# Nanobody substitutions at a ribonuclease VapC interface

The target, ribonuclease VapC from the Terrabacteria group: MIALVDTGFLYALFDASDMHHKDAVEALQTPGLEPLLPDTVIVELAYLLQARLGHAQMRAYLKDLLTDLVLVSLNPEDLPRINTLLAEYADANLDFVDASIVAMAERLHVRHILTIDRRDFLLIRPKHIQYFTILP

The starting nanobody: QVQLVESGGGLVQAGGSLRLSCVVSGSTLSSNVAGWYRQAPGKQRELVAAINGEGEIEYVDSVKGRFTISKDNAKKTVYLQMNSLKPEDTADYFCNLRDLPGGIRNVWGQGTQVTVSS

Structure prediction before any mutation:
């Protein structure tokens, strides 16, 4: 079971005081789960980790993250699709990182998203499937 | 320090059986996700089977009905019983532990080779 992770999920996993920390840890206990890390998520996560937990903690968590997760990269061919998604979901204020996750999921044929905020992905109707499966 | 040591690989004829073992030191199986992955030459590593702390199990479709994952928490050992082996099962087999009390950390063994001759 391959899944793309979003920023909120990873932040909740790393910050033990986050109200969704236990849910994030439990989701990772799913047997056969293979989380993929979008490179666009790294930028947003690094900002949040530094802002909330400090530079030293940011460096420590990014080192573990980049060692332990399979990275997937944004391709130039994703950008037209991202632009379409941002326009289509403008009223929902879909952000660039979430749009990039949708575009990557379509290109890679991924059905699962690891997120603590189900609302962002339940509204989206991707091209490759009827709807995403959300974890937790 | 968490370490994984695989054993039980070898050469076997098609239709034969092998049992892989993975001994875990420096951690436990009761709260972690353990699994077997395989990598054929020139291919990406793929999941074969996984078992979590509560005993929930997942298999890749190509091994369902032929392979069985199990564990012994007291011996800190994860097993893969491989029956009805096929030449396409030929690969390096790796034990994996997702060490959840320490975060998202993945620990890998060194691997054990399984070769299935036709």
């Amino acid at each position: 079971m391959i899944a793309l992770v979003d920023t909120g999920f990873l932040y909740a996993l790393f910050d033990a005081s986050d109200m969704h920390h236990k849910d994030a840890v439990e989701a990772l206990q799913t047997p056969g789960l293979e989380p993929l890390l979008p490179d666009t998520v790294i930028v947003e996560l690094a900002y949040l980790l530094q802002a909330r937990l400090g530079h030293a903690q940011m460096r420590a968590y990014l080192k573990d993250l980049l060692t332990d997760l399979v990275l997937v990269s944004l391709n130039p061919e994703d950008l037209p699709r991202i632009n379409t998604l941002l326009a289509e979901y403008a009223d929902a204020n879909l952000d660039f990182v979430d749009a990039s996750i949708v575009a990557m999921a379509e290109r890679l044929h991924v059905r699962h998203i690891l997120t603590i905020d189900r609302r962002d992905f339940l509204l989206i109707r991707p091209k490759h499937i009827q709807y995403f499966t959300i974890l937790p | 320090q968490v370490q994984l040591v695989e054993s039980g690989g070898g050469l076997v004829q098609a239709g034969g059986s092998l049992r892989l073992s993975c001994v875990v030191s420096g951690s436990t199986l009761s709260s972690n996700v353990a699994g077997w992955y395989r990598q054929a030459p020139g291919k990406q590593r793929e999941l074969v089977a996984a078992i979590n702390g509560e005993g929930e199990i997942e298999y890749v479709d190509s091994v369902k009905g032929r392979f069985t994952i199990s564990k012994d928490n007291a011996k800190k050992t994860v097993y893969l019983q491989m029956n009805s082996l096929k030449p396409e099962d030929t690969a390096d087999y790796f034990c994996n532990l997702r060490d959840l009390p320490g975060g998202i950390r993945n620990v890998w063994g060194q691997g054990t080779q399984v070769t299935v001759s036709s």

Both chains are numbered sequentially, without an antibody numbering scheme. All structures and binding outcomes described here came from computation, not measurement.

The site on VapC comprised a loop (Thr30, Pro31, Gly32), the short strand after it, and a largely hydrophobic, mostly helical surface including Leu13, Leu28 and Leu69. In the starting model, the nanobody's CDR2 surrounded target Pro31, CDR1 met target Gln29, and CDR3 reached across the leucines.

## V33S and I104V

With V33S in CDR1 and I104V in CDR3, the variant ranked worse than the start. Val33 had rested against target Gln29, and Ile104 against target Leu13, Leu28 and Leu69. Both substitutions removed nonpolar bulk, possibly loosening the fit, but no reliable pose emerged.

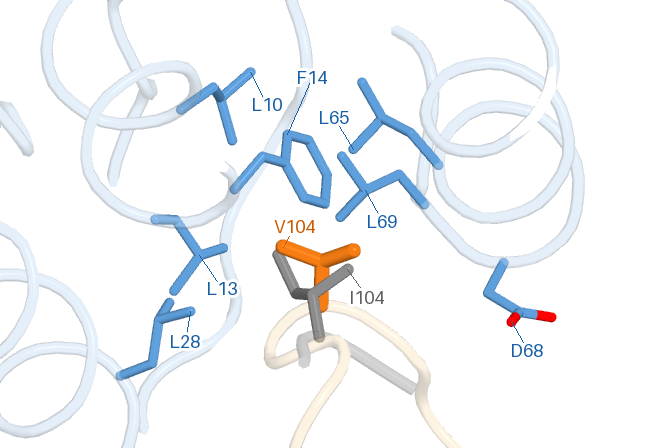
I104V near target Leu13, Leu28 and Leu69, with the old side chain gray, the new one orange and target residues blue. Only one of the repeated predictions is pictured each time, with dashes for its possible hydrogen bonds; the text counts only contacts that most of the models share.

## I51V and E58Y

The CDR2 pair I51V and E58Y also underperformed the start in silico. Ile51 had only grazed target Pro31, while Glu58 lay against it. The variant's placement was uncertain, leaving the cause unresolved.

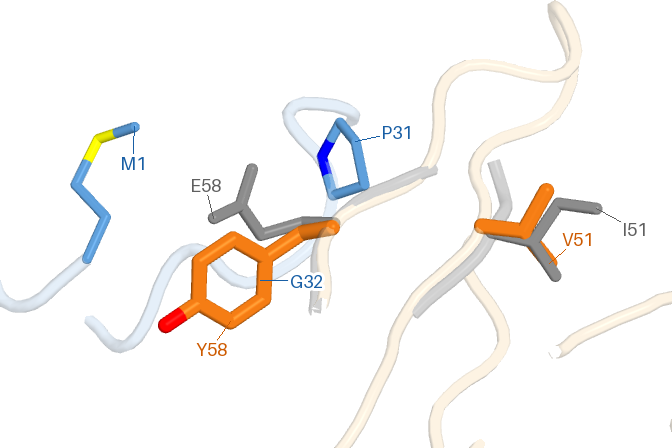
I51V and E58Y overlaid on the earlier pose, near target Pro31 and Gly32.

## E56V

E56V in CDR2 left predicted affinity about the same. Valine leaned on target Pro31 as glutamate had, suggesting that this contact did not need a charge. Binder Arg98 gained a hydrogen bond to the target's Thr30 backbone, while binder Asn106 lost its bond to the Asp68 backbone. The start remained the running best.

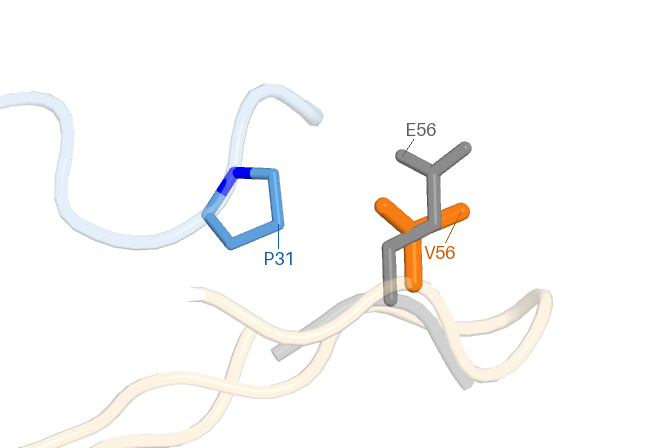
E56V beside target Pro31.

## I57L and I104L

Combining I57L in CDR2 with I104L in CDR3 gave a worse ranking. Ile57 had been marginal to target Pro31, whereas Ile104 sat among the target's leucines. Leucine preserves size but moves the branch point, so shape may have mattered, although the pose was too uncertain to tell.

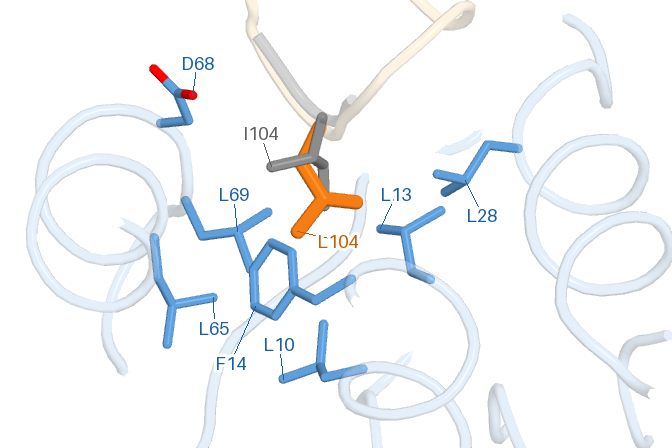
I104L near target Leu13, Leu28 and Leu69.

## R98M and I104M

The CDR3 variant R98M and I104M was predicted to bind worse and lacked a dependable pose. Arg98 had hydrogen-bonded to the backbone of target Leu28 and Leu33, which methionine's side chain cannot do. A flexible chain also replaced the branched Ile104, so either substitution could have been responsible.

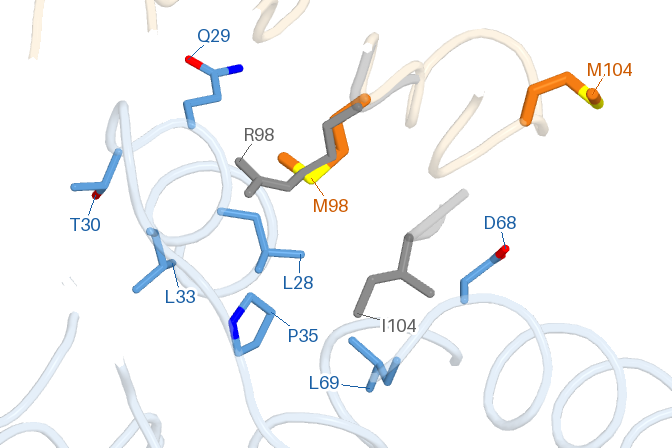
R98M and I104M overlaid on the earlier pose, near target Leu28, Leu33 and Leu69.

## S31T and G102D

S31T in CDR1 together with G102D in CDR3 outperformed the start in silico and became the running best. Thr31 brushed target Gln29 just as serine had, and position 102 made no lasting contact before or after. The contacts did not explain the gain.

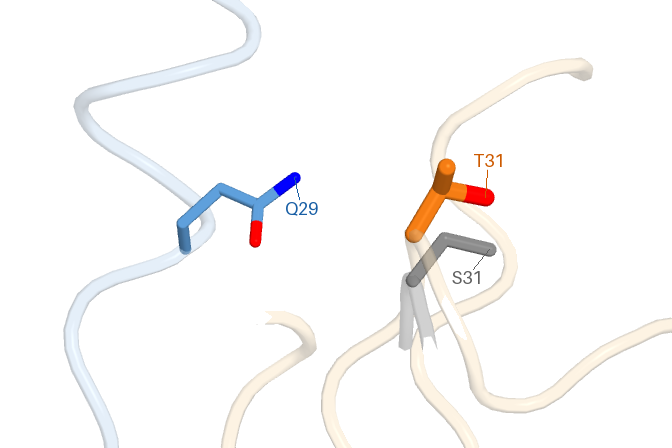
S31T beside target Gln29.

## L100Y and D102E

Predicted affinity fell below the running best with L100Y and D102E, both in CDR3. Leu100 had nestled against target Leu28 and Gln29, while Asp102 had no steady partner. A bulky aromatic ring may have fitted poorly, but there was no trustworthy pose to confirm it.

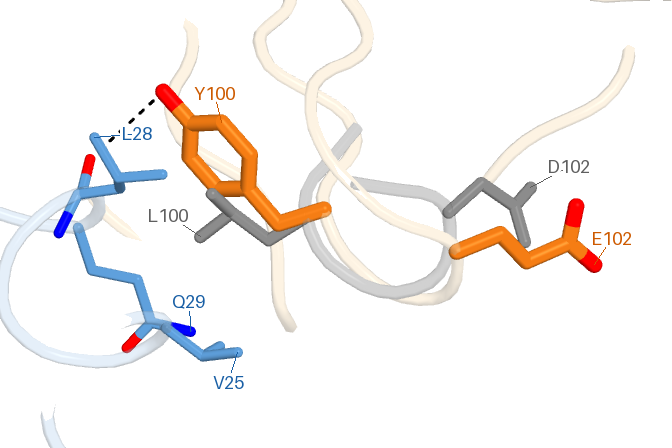
L100Y and D102E, with target Val25, Leu28 and Gln29.

## I51E and E58N

The CDR2 substitutions I51E and E58N ranked far worse, with no convincing placement. Both positions had bordered target Pro31, Ile51 only faintly. That isoleucine usually points into a nanobody's core, so a charge there may have disturbed the loop's support.

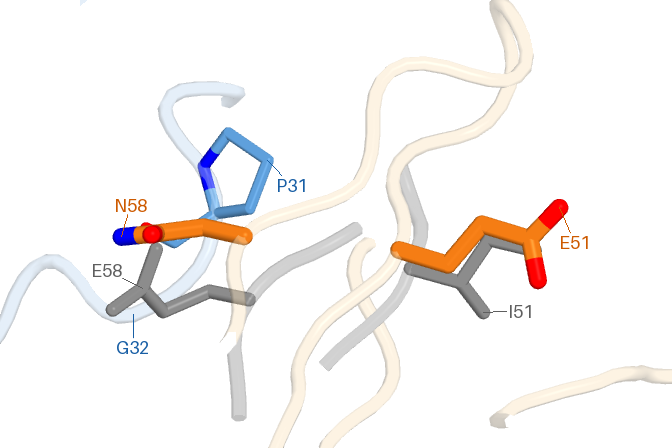
I51E and E58N near target Pro31 and Gly32.

## E56N and E58Y

Pairing E56N with E58Y in CDR2 gave a variant expected to be a far stronger binder, and it became the running best. Asn56 settled against target Pro31, which Glu56 had only skimmed in the previous best. Tyr58 kept the Pro31 contact and extended to target Gly32. Elsewhere, framework Leu47 reached target Glu34, and CDR3 Pro101 reached target Val25.

Aromatic rings suit the flat surfaces of proline and glycine, and shedding negative charge near target Glu34 may also have helped. Neither substitution was tested alone, however. E58Y had underperformed alongside I51V, so its partner apparently mattered.

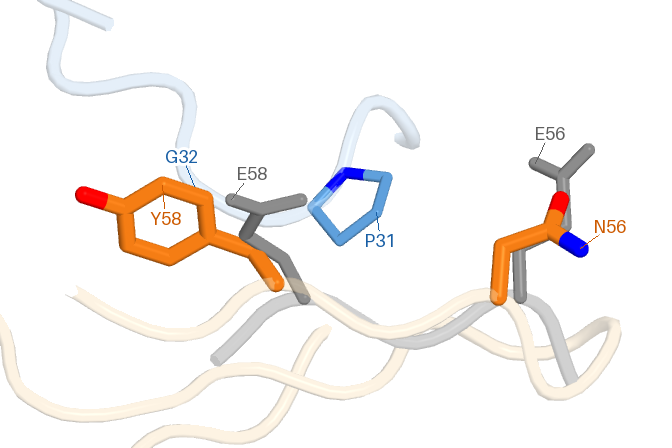
E56N and E58Y beside target Pro31 and Gly32.

## N52L and P101R

N52L in CDR2 with P101R in CDR3 was predicted to bind far worse, and its pose was unresolved. Asn52 had touched target Pro31 and hydrogen-bonded to the target's Gln29 backbone, a bond leucine's side chain cannot supply. Arginine also put a long, charged chain where Pro101 had met target Val25.

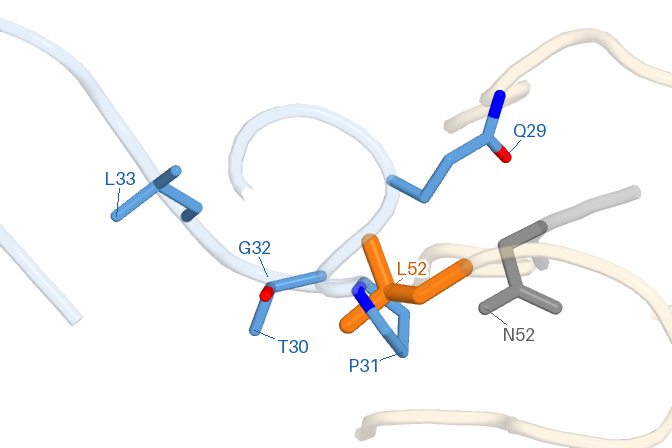
N52L overlaid on the earlier pose, near target Gln29 and Pro31.

## P101D

On its own, P101D in CDR3 raised predicted affinity and was carried forward as the running best. Aspartate gave up proline's contact with target Val25 and found no steady replacement, and binder Ile104 lost touch with target Pro35. However, neighboring Asp102 gained a hydrogen bond to target Tyr61. Removing proline's backbone constraint may have let the loop settle differently.

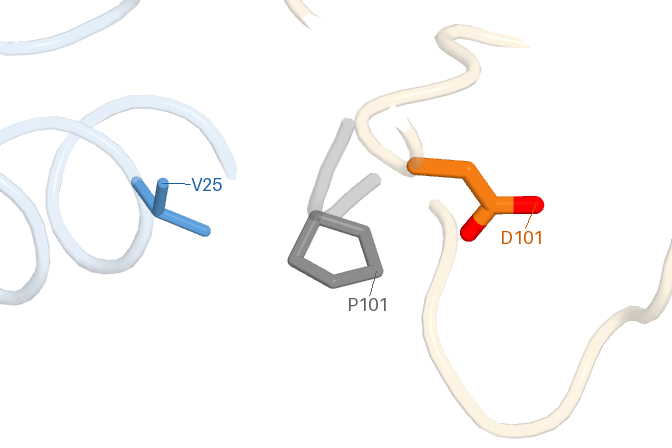
P101D near target Val25.

## V33A

V33A in CDR1 ranked far worse. Valine had pressed against target Gln29, whereas alanine made no persistent contact. This single substitution suggested that valine's branched bulk filled an important space.

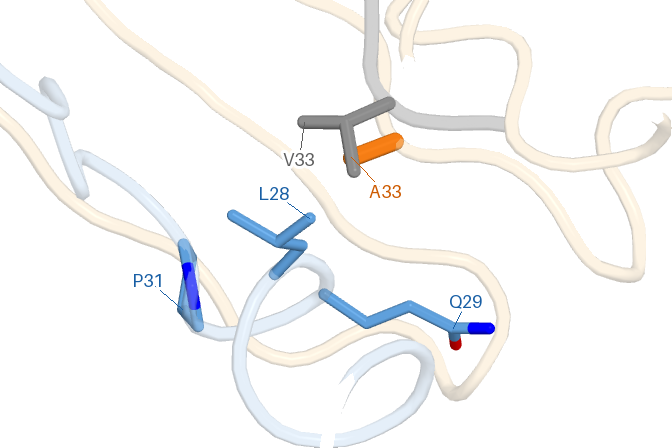
V33A near target Leu28, Gln29 and Pro31.

## R98N and I104T

Predicted affinity was far lower with R98N and I104T in CDR3, and no credible pose was found. Asparagine was probably too short for Arg98's bonds to the target's Leu28 and Leu33 backbone. Threonine brought a hydroxyl to where Ile104 had met hydrophobic target Leu13, Phe14, Leu28 and Leu69.

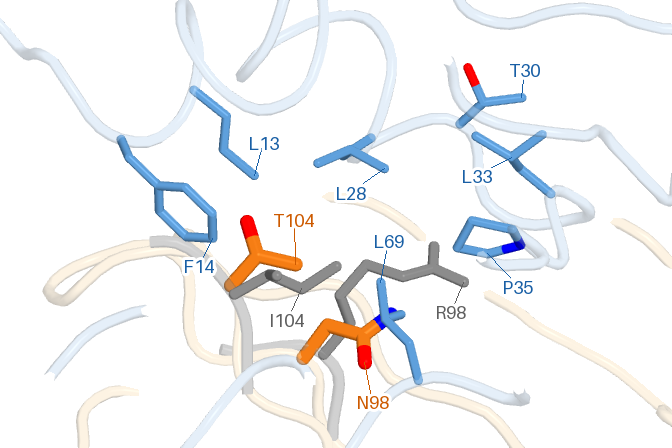
R98N and I104T overlaid on the earlier pose, near target Phe14, Leu28 and Leu33.

## L100F

L100F in CDR3 underperformed in silico. Phenylalanine touched target Val25, Leu28 and Gln29 just as leucine had, so lost contacts were not the explanation. Together with the earlier tyrosine variant, this hinted that an aliphatic shape fitted better than a ring.

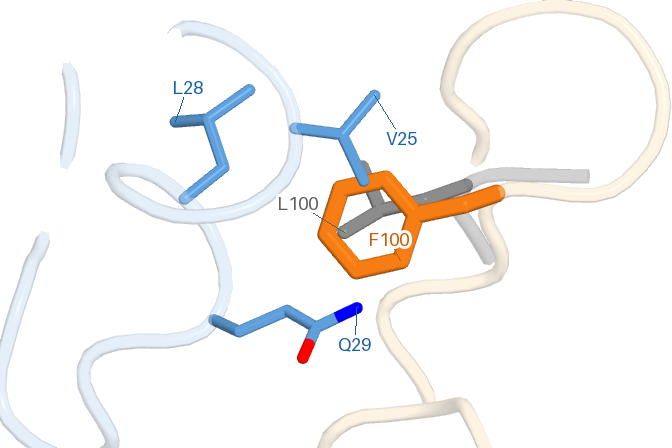
L100F against target Val25, Leu28 and Gln29.

## I57Y and R98F

With I57Y in CDR2 and R98F in CDR3, the nanobody was expected to be a far weaker binder and could not be placed reliably. Ile57 had scarcely reached target Pro31. Phenylalanine could not reproduce Arg98's hydrogen bonds to the target backbone, a plausible cause that this pair did not isolate.

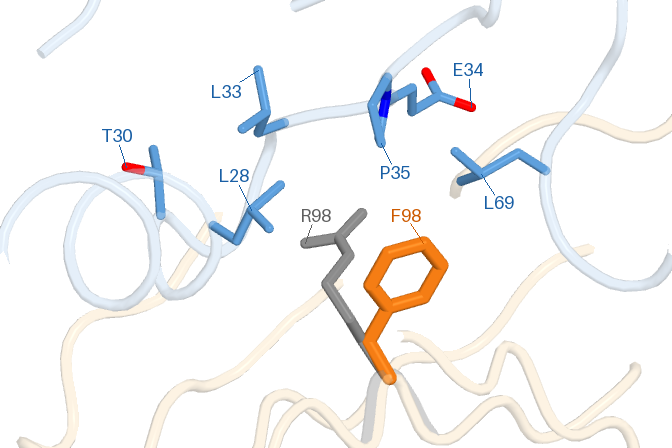
R98F overlaid on the earlier pose, near target Leu28 and Leu33.

## G103Q

G103Q in CDR3 ranked far worse and yielded no dependable pose. Gly103 had lightly touched target Leu13, Phe14 and Tyr61. There may have been no room for a side chain, or the loop may have needed backbone angles that glycine adopts most easily.

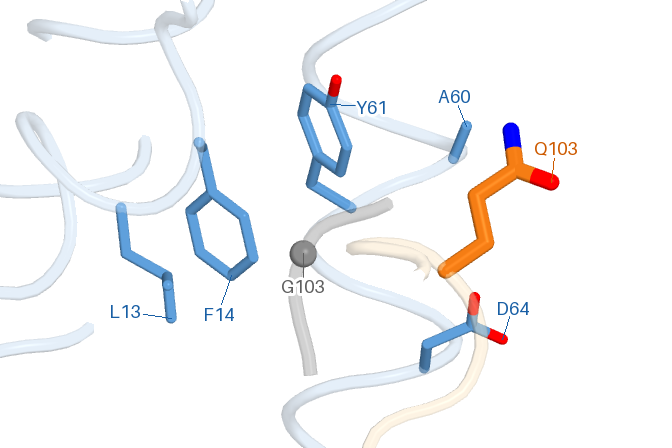
G103Q overlaid on the earlier pose, near target Leu13, Phe14 and Tyr61.

## N52H and G103W

N52H in CDR2 plus G103W in CDR3 underperformed by a wide margin in silico, with an uncertain pose. Histidine may not have matched the geometry of Asn52's bond to the target's Gln29 backbone. Tryptophan was far larger than the glutamine already disfavored at position 103.

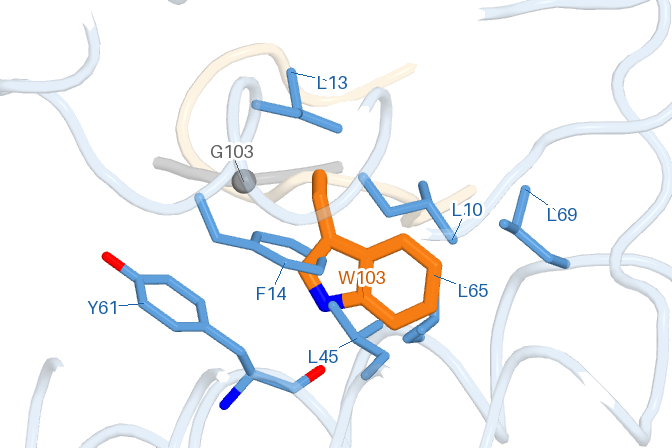
G103W overlaid on the earlier pose, near target Leu13, Phe14 and Tyr61.

## T31S and I104P

T31S in CDR1 with I104P in CDR3 was predicted to bind worse. Ser31 kept the hydrogen bond that Thr31's backbone had by then formed with target Gln29. Pro104 still met target Leu13 and Phe14 but no longer Leu28 or Leu69, and binder Asp102 lost its bond to target Tyr61. These losses pointed toward the proline, without proving it.

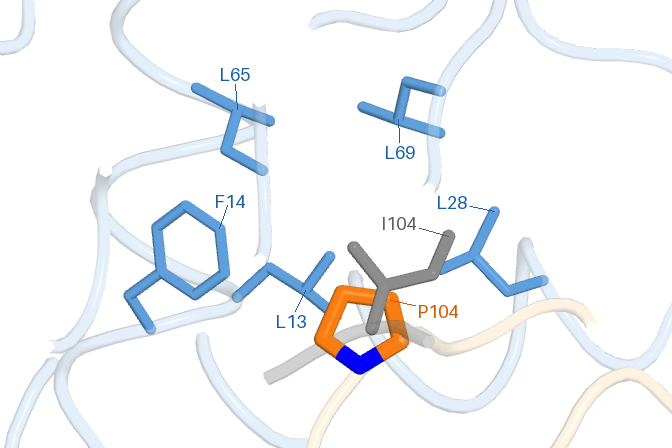
I104P near target Leu13, Phe14, Leu28 and Leu69.

## The final design

The overall best carried S31T, E56N, E58Y, P101D and G102D. It ranked far better than the start, and its interface was modelled with confidence.

Final sequence: QVQLVESGGGLVQAGGSLRLSCVVSGSTLSTNVAGWYRQAPGKQRELVAAINGEGNIYYVDSVKGRFTISKDNAKKTVYLQMNSLKPEDTADYFCNLRDLDDGIRNVWGQGTQVTVSS

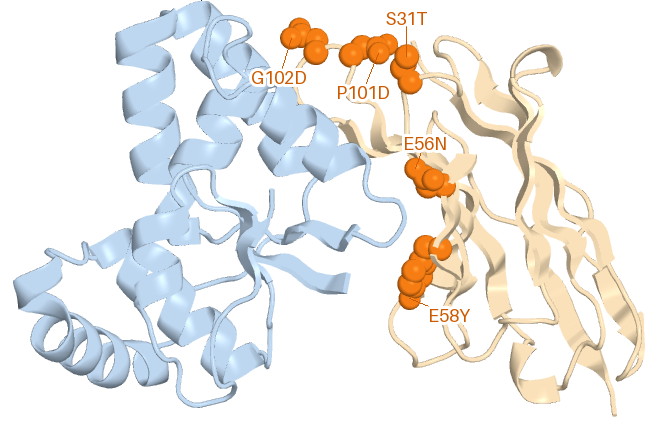
The final complex, with the target pale blue, the binder pale orange and side chains that differ from the start as orange spheres.

## What this target wants from a binder

Around target Gln29 to Gly32, the predictions favored branched Val33, hydrogen-bonding Asn52, and neutral Asn56 paired with aromatic Tyr58. For the hydrophobic surface, they favored aliphatic Leu100 and Ile104 beside a side-chain-free Gly103, with long, polar Arg98 reaching the target backbone. Aspartate was preferred to proline at 101, with Asp102 bonding to target Tyr61. In the final model, binder Arg105 also formed a salt bridge with target Asp64, and Asn106 bonded to the target's Asp68 backbone, though neither position was varied.

The clearest things to avoid were shrinking Val33, placing a ring at 100 and adding bulk at 103. Every variant that altered Ile51, Asn52, Ile57, Arg98 or Ile104 also ranked worse, but always with a second substitution, so the case for keeping each is less direct.